# Mutations at the interface of a minibinder and a Smittium CoA-binding domain

Target, a CoA-binding domain-containing protein from Smittium (possibly one domain of it): MSNPSQVAFLSRKVFGVAGASVDVSKYGNRVLKFYKSHNRNVIPINPKEKTIEDLEVVKTVPELVEMANVKYHVEPSQIALSIVTPPRVSEQILHDAAKAGIKQVWMQPGSEPANWQELSLTLGLDSVGGGPCVLMT

Starting binder, 70 residues: GLSPRQRAILRQAAYRARLVRQGRRQSGLSDAELADIVKDMLANQFADFDDPEALAQEAWNEIAAEVLGE

This is the structural model for those sequences.
Amino acid sequence: MSNPSQVAFLSRKVFGVAGASVDVSKYGNRVLKFYKSHNRNVIPINPKEKTIEDLEVVKTVPELVEMANVKYHVEPSQIALSIVTPPRVSEQILHDAAKAGIKQVWMQPGSEPANWQELSLTLGLDSVGGGPCVLMT
Amino acid sequence: GLSPRQRAILRQAAYRARLVRQGRRQSGLSDAELADIVKDMLANQFADFDDPEALAQEAWNEIAAEVLGE
Repeated sequence: MSNPSQVAFLSRKVFGVAGASVDVSKYGNRVLKFYKSHNRNVIPINPKEKTIEDLEVVKTVPELVEMANVKYHVEPSQIALSIVTPPRVSEQILHDAAKAGIKQVWMQPGSEPANWQELSLTLGLDSVGGGPCVLMT
Repeated sequence: GLSPRQRAILRQAAYRARLVRQGRRQSGLSDAELADIVKDMLANQFADFDDPEALAQEAWNEIAAEVLGE
């Protein structure tokens, strides 16, 4: 693992998964299970579900920050956010993450808005995108 | 078939899917798991079209042999 952004991402203490899904065939379910199987502290983000894979679900990035603080005693700078959503949704999530003080984001393949590199720079985010998949780490 | 815009999306997705397959080192992903990931990636890319899941399946049927190396 030689990419500095991937190293910084994987070294965080709590992982959010935006686009987490109850459907075991979905990318968002596989990403969630990846964190669980590697004994990482993970919080699924989903607007509708109350639990996914026996984990309590939050609806928004601000709620992710709250739960990370209450449950794991970490500040936003120690949160890393996996993004497995359609590009338009991902764009909003990048804005929400920056506003909340999250610095480390990983857009899984297919989730990147077209301008994700420029947007990340503008928002001050340390982003992984353009092909790398966390499941391959 | 796919429209020209949908075909442009498919070409990018096929390229990314091949990079994912080529870059996996310690991964034990089966062909079925890779197919699921690629279809979900396509559905995300097709989110602004009607029935993105159906388009993703149609698009996957066109590229599966290339992505899986058959």

The site included target Tyr27, Arg30, Arg88 and Met136 in helices, and target loops around Pro86, Gly110 and Gly131. The binder initially met it mainly through helix 2, edged by salt bridges. All structures and outcomes here were computed, and binding was never measured. Each candidate carried binder mutations and was compared with the baseline, the best design up to that point.

## Helix 2 and the end of helix 1

Gln45His weakened the modelled interaction. The helix 2 glutamine had rested against target Gly110, and the histidine variant could not be placed reliably. A rigid ring may have fitted poorly so close to the target backbone in this arrangement.

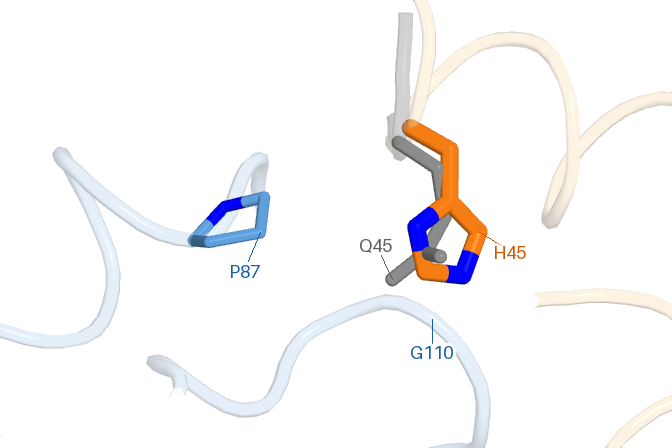
Gln45His near target Pro87 and Gly110, with the old side chain gray, the new one orange and target residues blue. Each close-up shows one of several predicted models, with close polar atoms joined by dashes; some don't hold up in repeat predictions, and the text doesn't count them.

Leu29Lys was computed to be strongly unfavorable. Leu29, in the loop after helix 1, had touched target Met136. With lysine the binding mode became uncertain, perhaps because this baseline depended on that nonpolar contact.

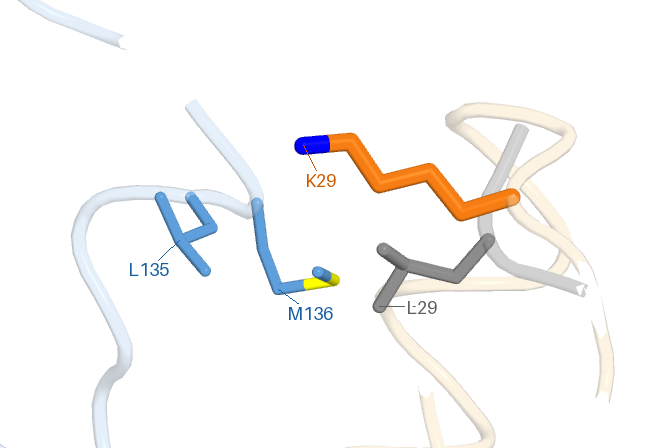
Leu29Lys beside target Leu135 and Met136.

Gly23Tyr had essentially no predicted effect. The tyrosine reached from helix 1 to target Met136, where glycine had made no steady contact, but this was not enough to change the baseline.

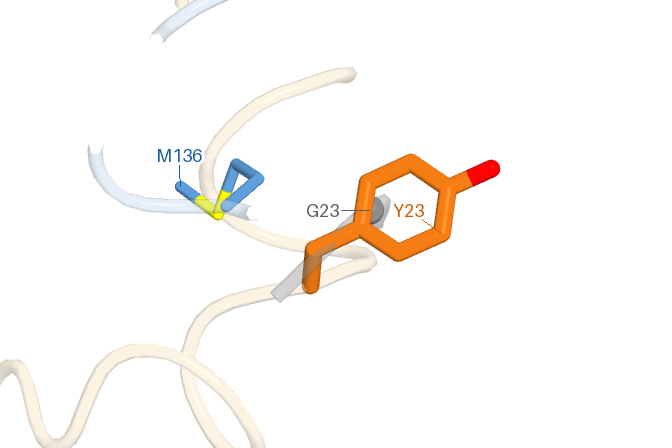
Gly23Tyr and target Met136, with the old binder overlaid on the new pose.

For Glu33Val/Ile37Phe, the predicted effect was negative. In helix 2, Glu33 had formed a salt bridge with target Arg30, and Ile37 had lain against target Tyr27 and Arg30. No dependable pose emerged, and either the lost charge or the added bulk could have been responsible.

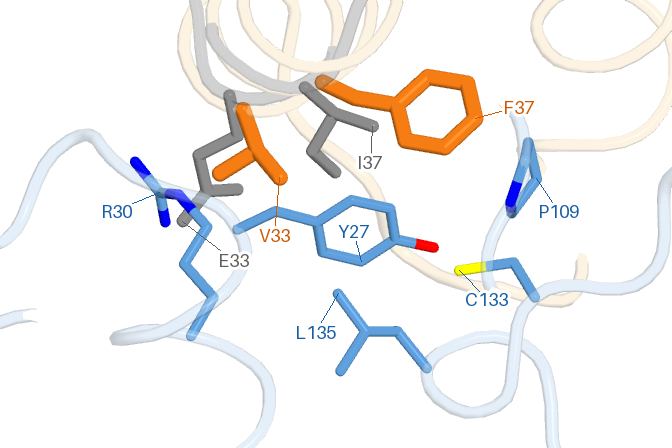
Glu33Val/Ile37Phe near target Tyr27, Arg30 and Leu135.

Arg24Gln/Gln26Glu left the modelled interaction about the same. Both helix 1 residues had only grazed target Met136. Gln24 still did so and Glu26 had no steady partner, suggesting that these side chains were peripheral.

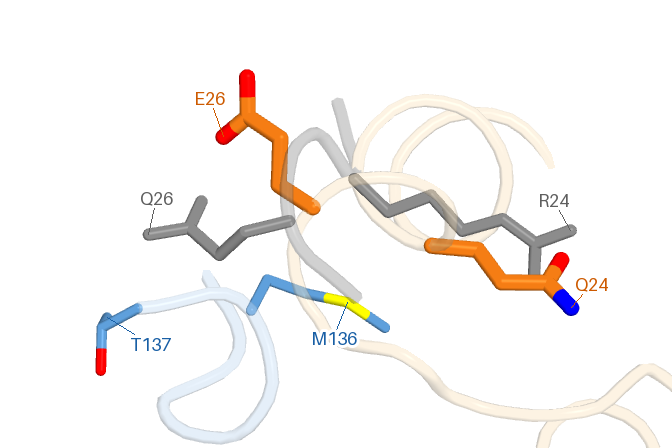
Arg24Gln/Gln26Glu near target Met136 and Thr137.

## The face of helix 2 and its acidic neighbors

With Asn44Tyr, the modelled interaction grew weaker. Asn44 had sat against target Thr85 and Pro86. The variant's placement was unresolved, plausibly because this loop left little room for a large ring.

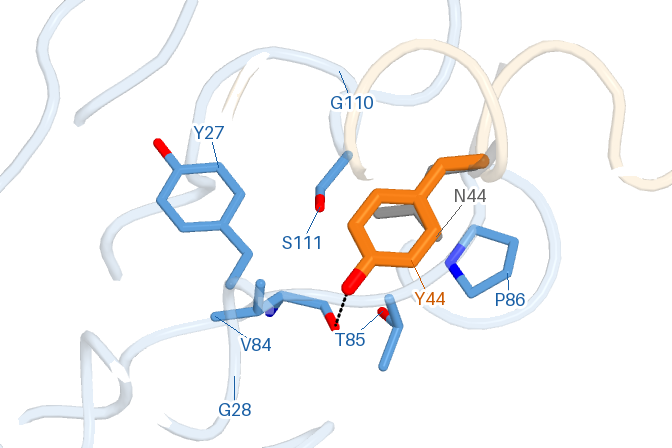
Asn44Tyr among target Tyr27, Thr85, Pro86 and Ser111.

Ile37Val was computed to be unfavorable. Removing a single methyl group left the pose in doubt, which suggested that isoleucine's full reach was useful against target Tyr27 and Arg30.

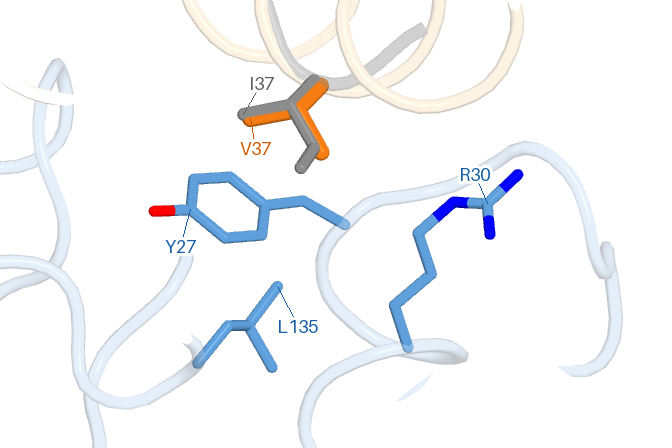
Ile37Val near target Tyr27, Arg30 and Leu135.

Ile37Thr/Glu53Met had a large negative predicted effect. It put a smaller, polar residue against target Tyr27 and removed the helix 3 salt bridge to target Lys26. The complex was poorly defined, and the two costs could not be separated.

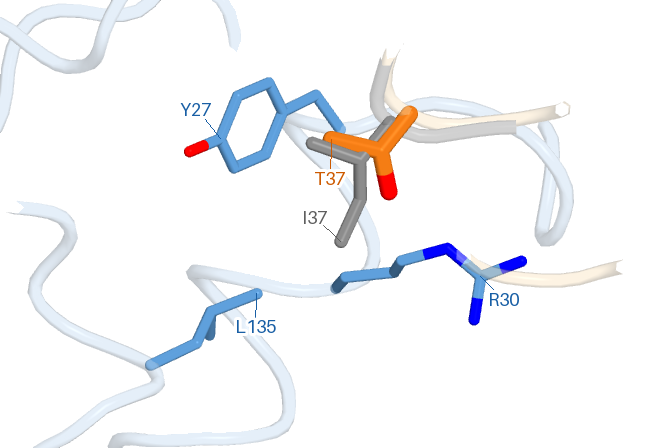
Ile37Thr near target Tyr27, Arg30 and Leu135.

Asp48Thr made the modelled interaction weaker. Asp48, in the loop after helix 2, had paired with target Arg88. Neutral threonine gave no trustworthy pose, so the starting design may have relied on this salt bridge.

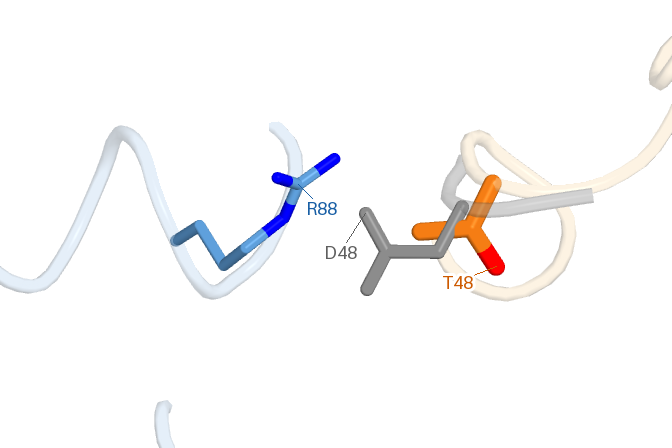
Asp48Thr beside target Arg88.

Arg24Leu/Asp36Tyr/Asn44Asp/Glu53Asp was strongly unfavorable in the prediction. It removed the Asp36 salt bridge to target Arg30, placed a charge beside target Thr85 and Pro86, and shortened the partner of target Lys26. Position 24 had been marginal. The pose was uncertain, and no one mutation could be blamed.

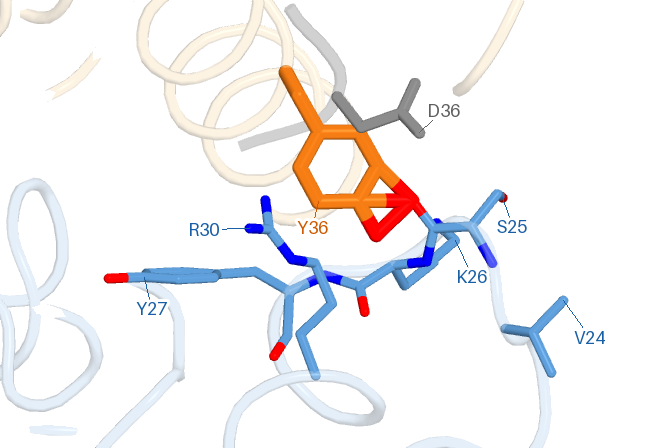
Asp36Tyr near target Ser25, Lys26, Tyr27 and Arg30.

## Helix 1 and the central contacts

Arg16Phe strengthened the modelled interaction. The helix 1 arginine had formed a salt bridge with target Glu112, whereas phenylalanine lay against target Gly131, and binder Met41 gained contact with target Tyr27. Glycine leaves its backbone exposed, which probably suited a flat ring. This candidate became the baseline.

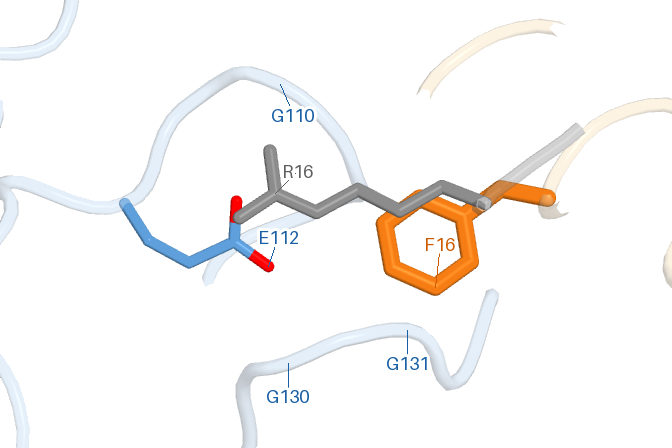
Arg16Phe near target Gly110, Glu112 and Gly131.

For Ser27Thr, the predicted effect was positive. In the new baseline this helix 1 serine had no steady partner, but threonine touched target Leu135 and Met136, presumably helped by its extra methyl group. Binder Gln26 gained a hydrogen bond to the target Met136 backbone, while Phe16 left target Gly131. The mutation was kept.

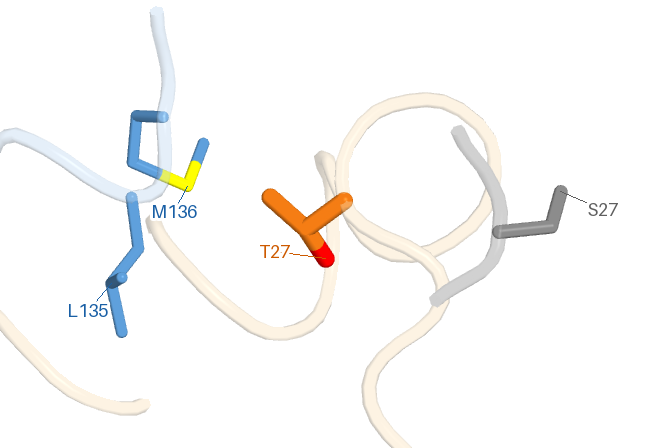
Ser27Thr with target Leu135 and Met136, the old binder overlaid on the new pose.

Glu33Asp/Asp40Asn/Asn44Glu/Ala47Asn greatly weakened the modelled interaction. These helix 2 mutations shortened the partner of target Arg30, neutralized that of target Lys26, and put larger, charged or polar groups beside target Pro86. Crowding there was one possible cause, but the variant's position was too uncertain to tell.

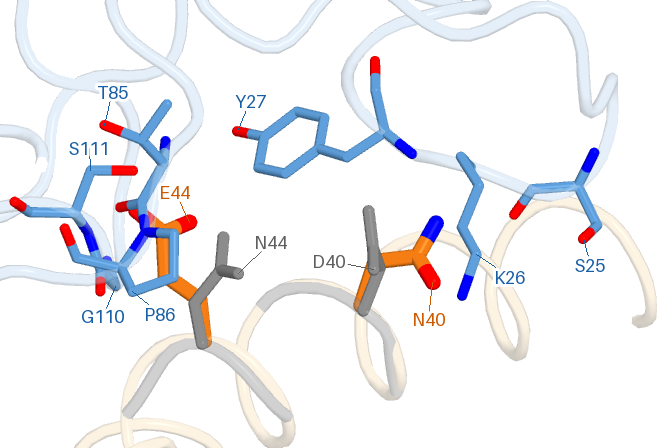
Asn44Glu and Asp40Asn near target Lys26, Tyr27, Thr85 and Pro86, with the variant overlaid on the earlier pose.

Tyr15Arg was computed to be roughly neutral. Neither side chain at this helix 1 position engaged the target steadily, and the mutation was not retained.

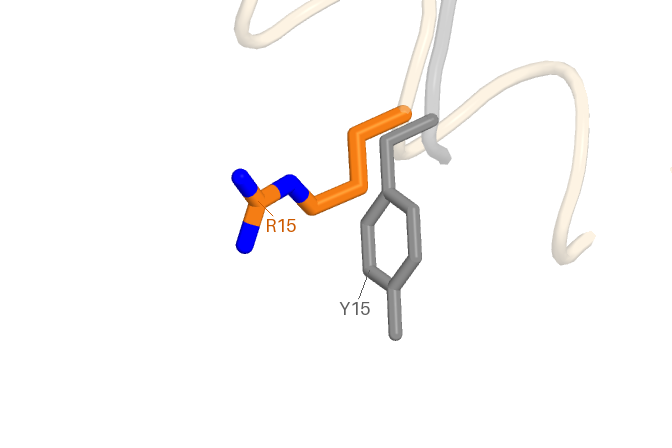
Tyr15Arg, with no target residue close enough to be drawn.

The predicted effect of Phe16Leu/Thr27Arg/Leu29Met/Ile37Val was strongly negative. Phe16 had settled against target Pro109 and Cys133, but leucine only brushed nearby glycines. Arg27 likewise loosened the contact with target Leu135 and Met136, and the Gln26 hydrogen bond disappeared. Met29 moved onto that pair, Val37 still touched target Tyr27, and Asp36 paired with target Arg30, but these contacts apparently did not offset the looser helix 1.

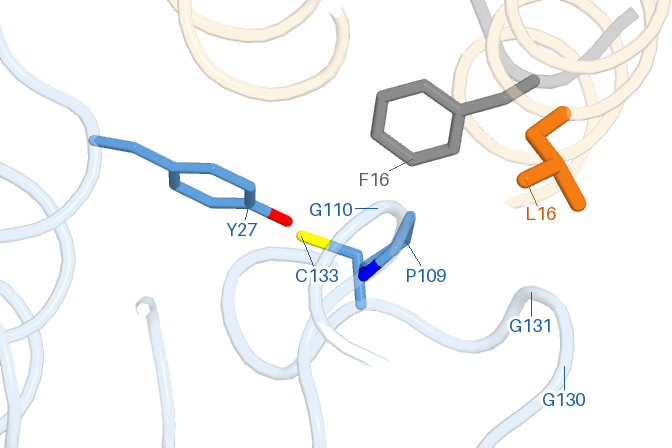
Phe16Leu near target Pro109, Gly110, Gly131 and Cys133.

Met41Ala/Asn44Thr made the modelled interaction much weaker. Met41 had spanned target Tyr27 and Pro109, a reach that alanine lacks, and threonine introduced a branched side chain beside target Thr85. No reliable arrangement was found, and either mutation may have contributed.

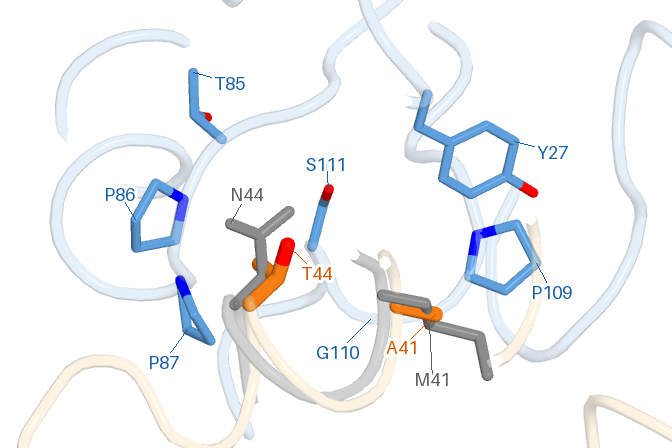
Met41Ala/Asn44Thr among target Tyr27, Thr85, Pro86 and Pro109.

## The glycine loops and the rim of the site

Tyr15Arg/Gly23Tyr/Gln45His/Pro52Ala was computed to be favorable, and became the baseline. The pose shifted, allowing Arg15 to form a salt bridge with target Glu112. Tyr23 hydrogen-bonded to the target Gly131 backbone and lay against target Cys133 and Met136, while the His45 backbone bonded to that of target Gly110. Ala52, in helix 3, stayed off the interface.

Binder Leu19 gained target Pro109 and Gly131, and Asp36 paired with target Arg30, at the cost of the Gln26 hydrogen bond, the Asp48 salt bridge and a Leu29 contact. The first three mutations had been neutral or unfavorable singly on earlier baselines, so the gain may have depended on the shifted pose. None could be credited alone.

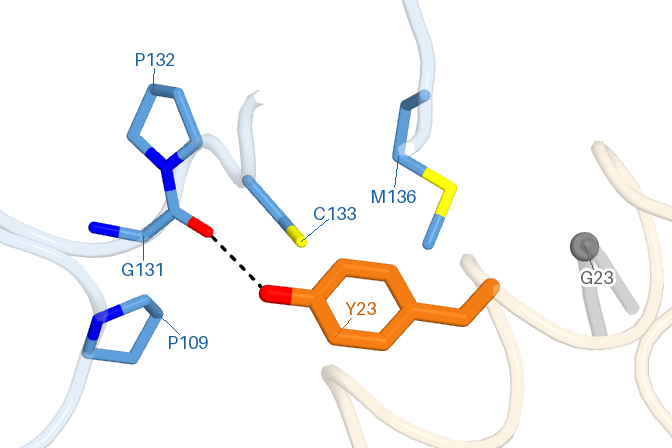
Gly23Tyr with target Gly131, Cys133 and Met136, the old binder overlaid on the new pose.

With Leu29Lys/Asp40Ala, the modelled interaction became stronger. Leu29 had by then only skimmed target Met136, whereas lysine lay against it, probably through its hydrocarbon stem. Ala40 kept contact with target Tyr27 but gave up aspartate's hydrogen bond to that backbone and its salt bridge to target Lys26. Binder Leu34 and Ile37 reached target Met136, and Met41 reached target Cys133, while Glu33 left target Arg30 and Leu19 left target Pro109.

Broader nonpolar contact may have outweighed the lost charge pairs. Both mutations were carried forward, although the contrast with the earlier Leu29Lys result could reflect either Ala40 or the altered baseline.

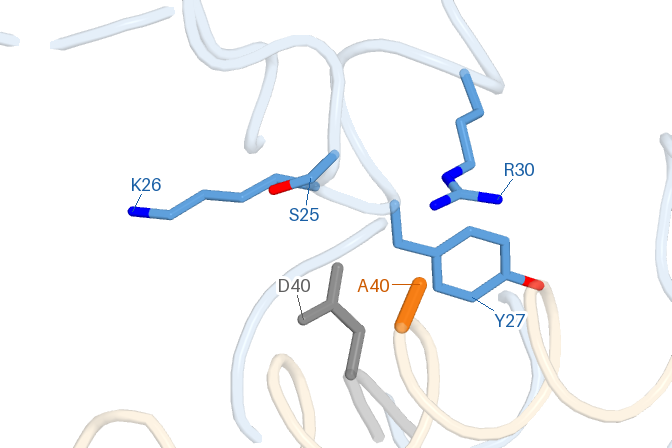
Asp40Ala near target Lys26, Tyr27 and Arg30.

Asp48Thr produced no appreciable predicted change on this baseline. Threonine kept the contact with target Pro86 but lost the salt bridge to target Arg88, which had re-formed. That pair seemed more dispensable than in the starting design, though the baseline kept Asp48.

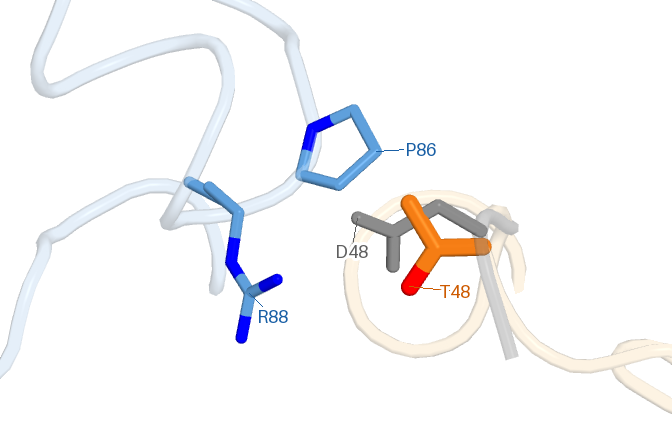
Asp48Thr beside target Pro86 and Arg88.

## The complex and the preferences of the site

The best design carried Tyr15Arg/Arg16Phe/Gly23Tyr/Ser27Thr/Leu29Lys/Asp40Ala/Gln45His/Pro52Ala. Its modelled interaction was far stronger than that of the starting binder, and its interface was predicted with confidence.

Final binder: GLSPRQRAILRQAARFARLVRQYRRQTGKSDAELADIVKAMLANHFADFDDAEALAQEAWNEIAAEVLGE

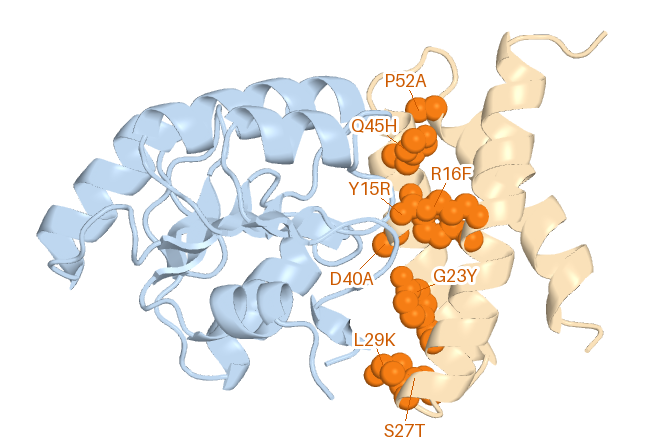
The final complex, with the target pale blue, the binder pale orange and the side chains that differ from the start as orange spheres.

The predictions favored broad nonpolar coverage of target Met136, supplied by binder Tyr23, Thr27, Leu34, Ile37 and Lys29. Near target Pro109 and Gly131 they favored an aromatic ring at position 16, alongside Leu19. Long, flexible Met41 linked target Tyr27, Pro109 and Cys133, with small Ala40 beside it.

The target loops were matched by hydrogen bonds: binder Tyr23 to the Gly131 backbone, His45 to the Gly110 backbone, and Asn44 to Ser111 and the Thr85 backbone. Position 44 appeared to need a compact, neutral amide, since every candidate replacing it fared worse, although only tyrosine was tested alone. Binder Arg15 and Asp48 paired with target Glu112 and Arg88, but salt bridges generally proved more exchangeable as the design developed.

The predictions argued against bulk at position 44 and a shorter side chain at 37. Less directly, they argued against truncating Met41 or replacing Phe16 and Thr27 with leucine and arginine. Preferences at positions 15, 23, 29, 45 and 48 appeared to depend on the rest of the binder, and are best judged together with its pose.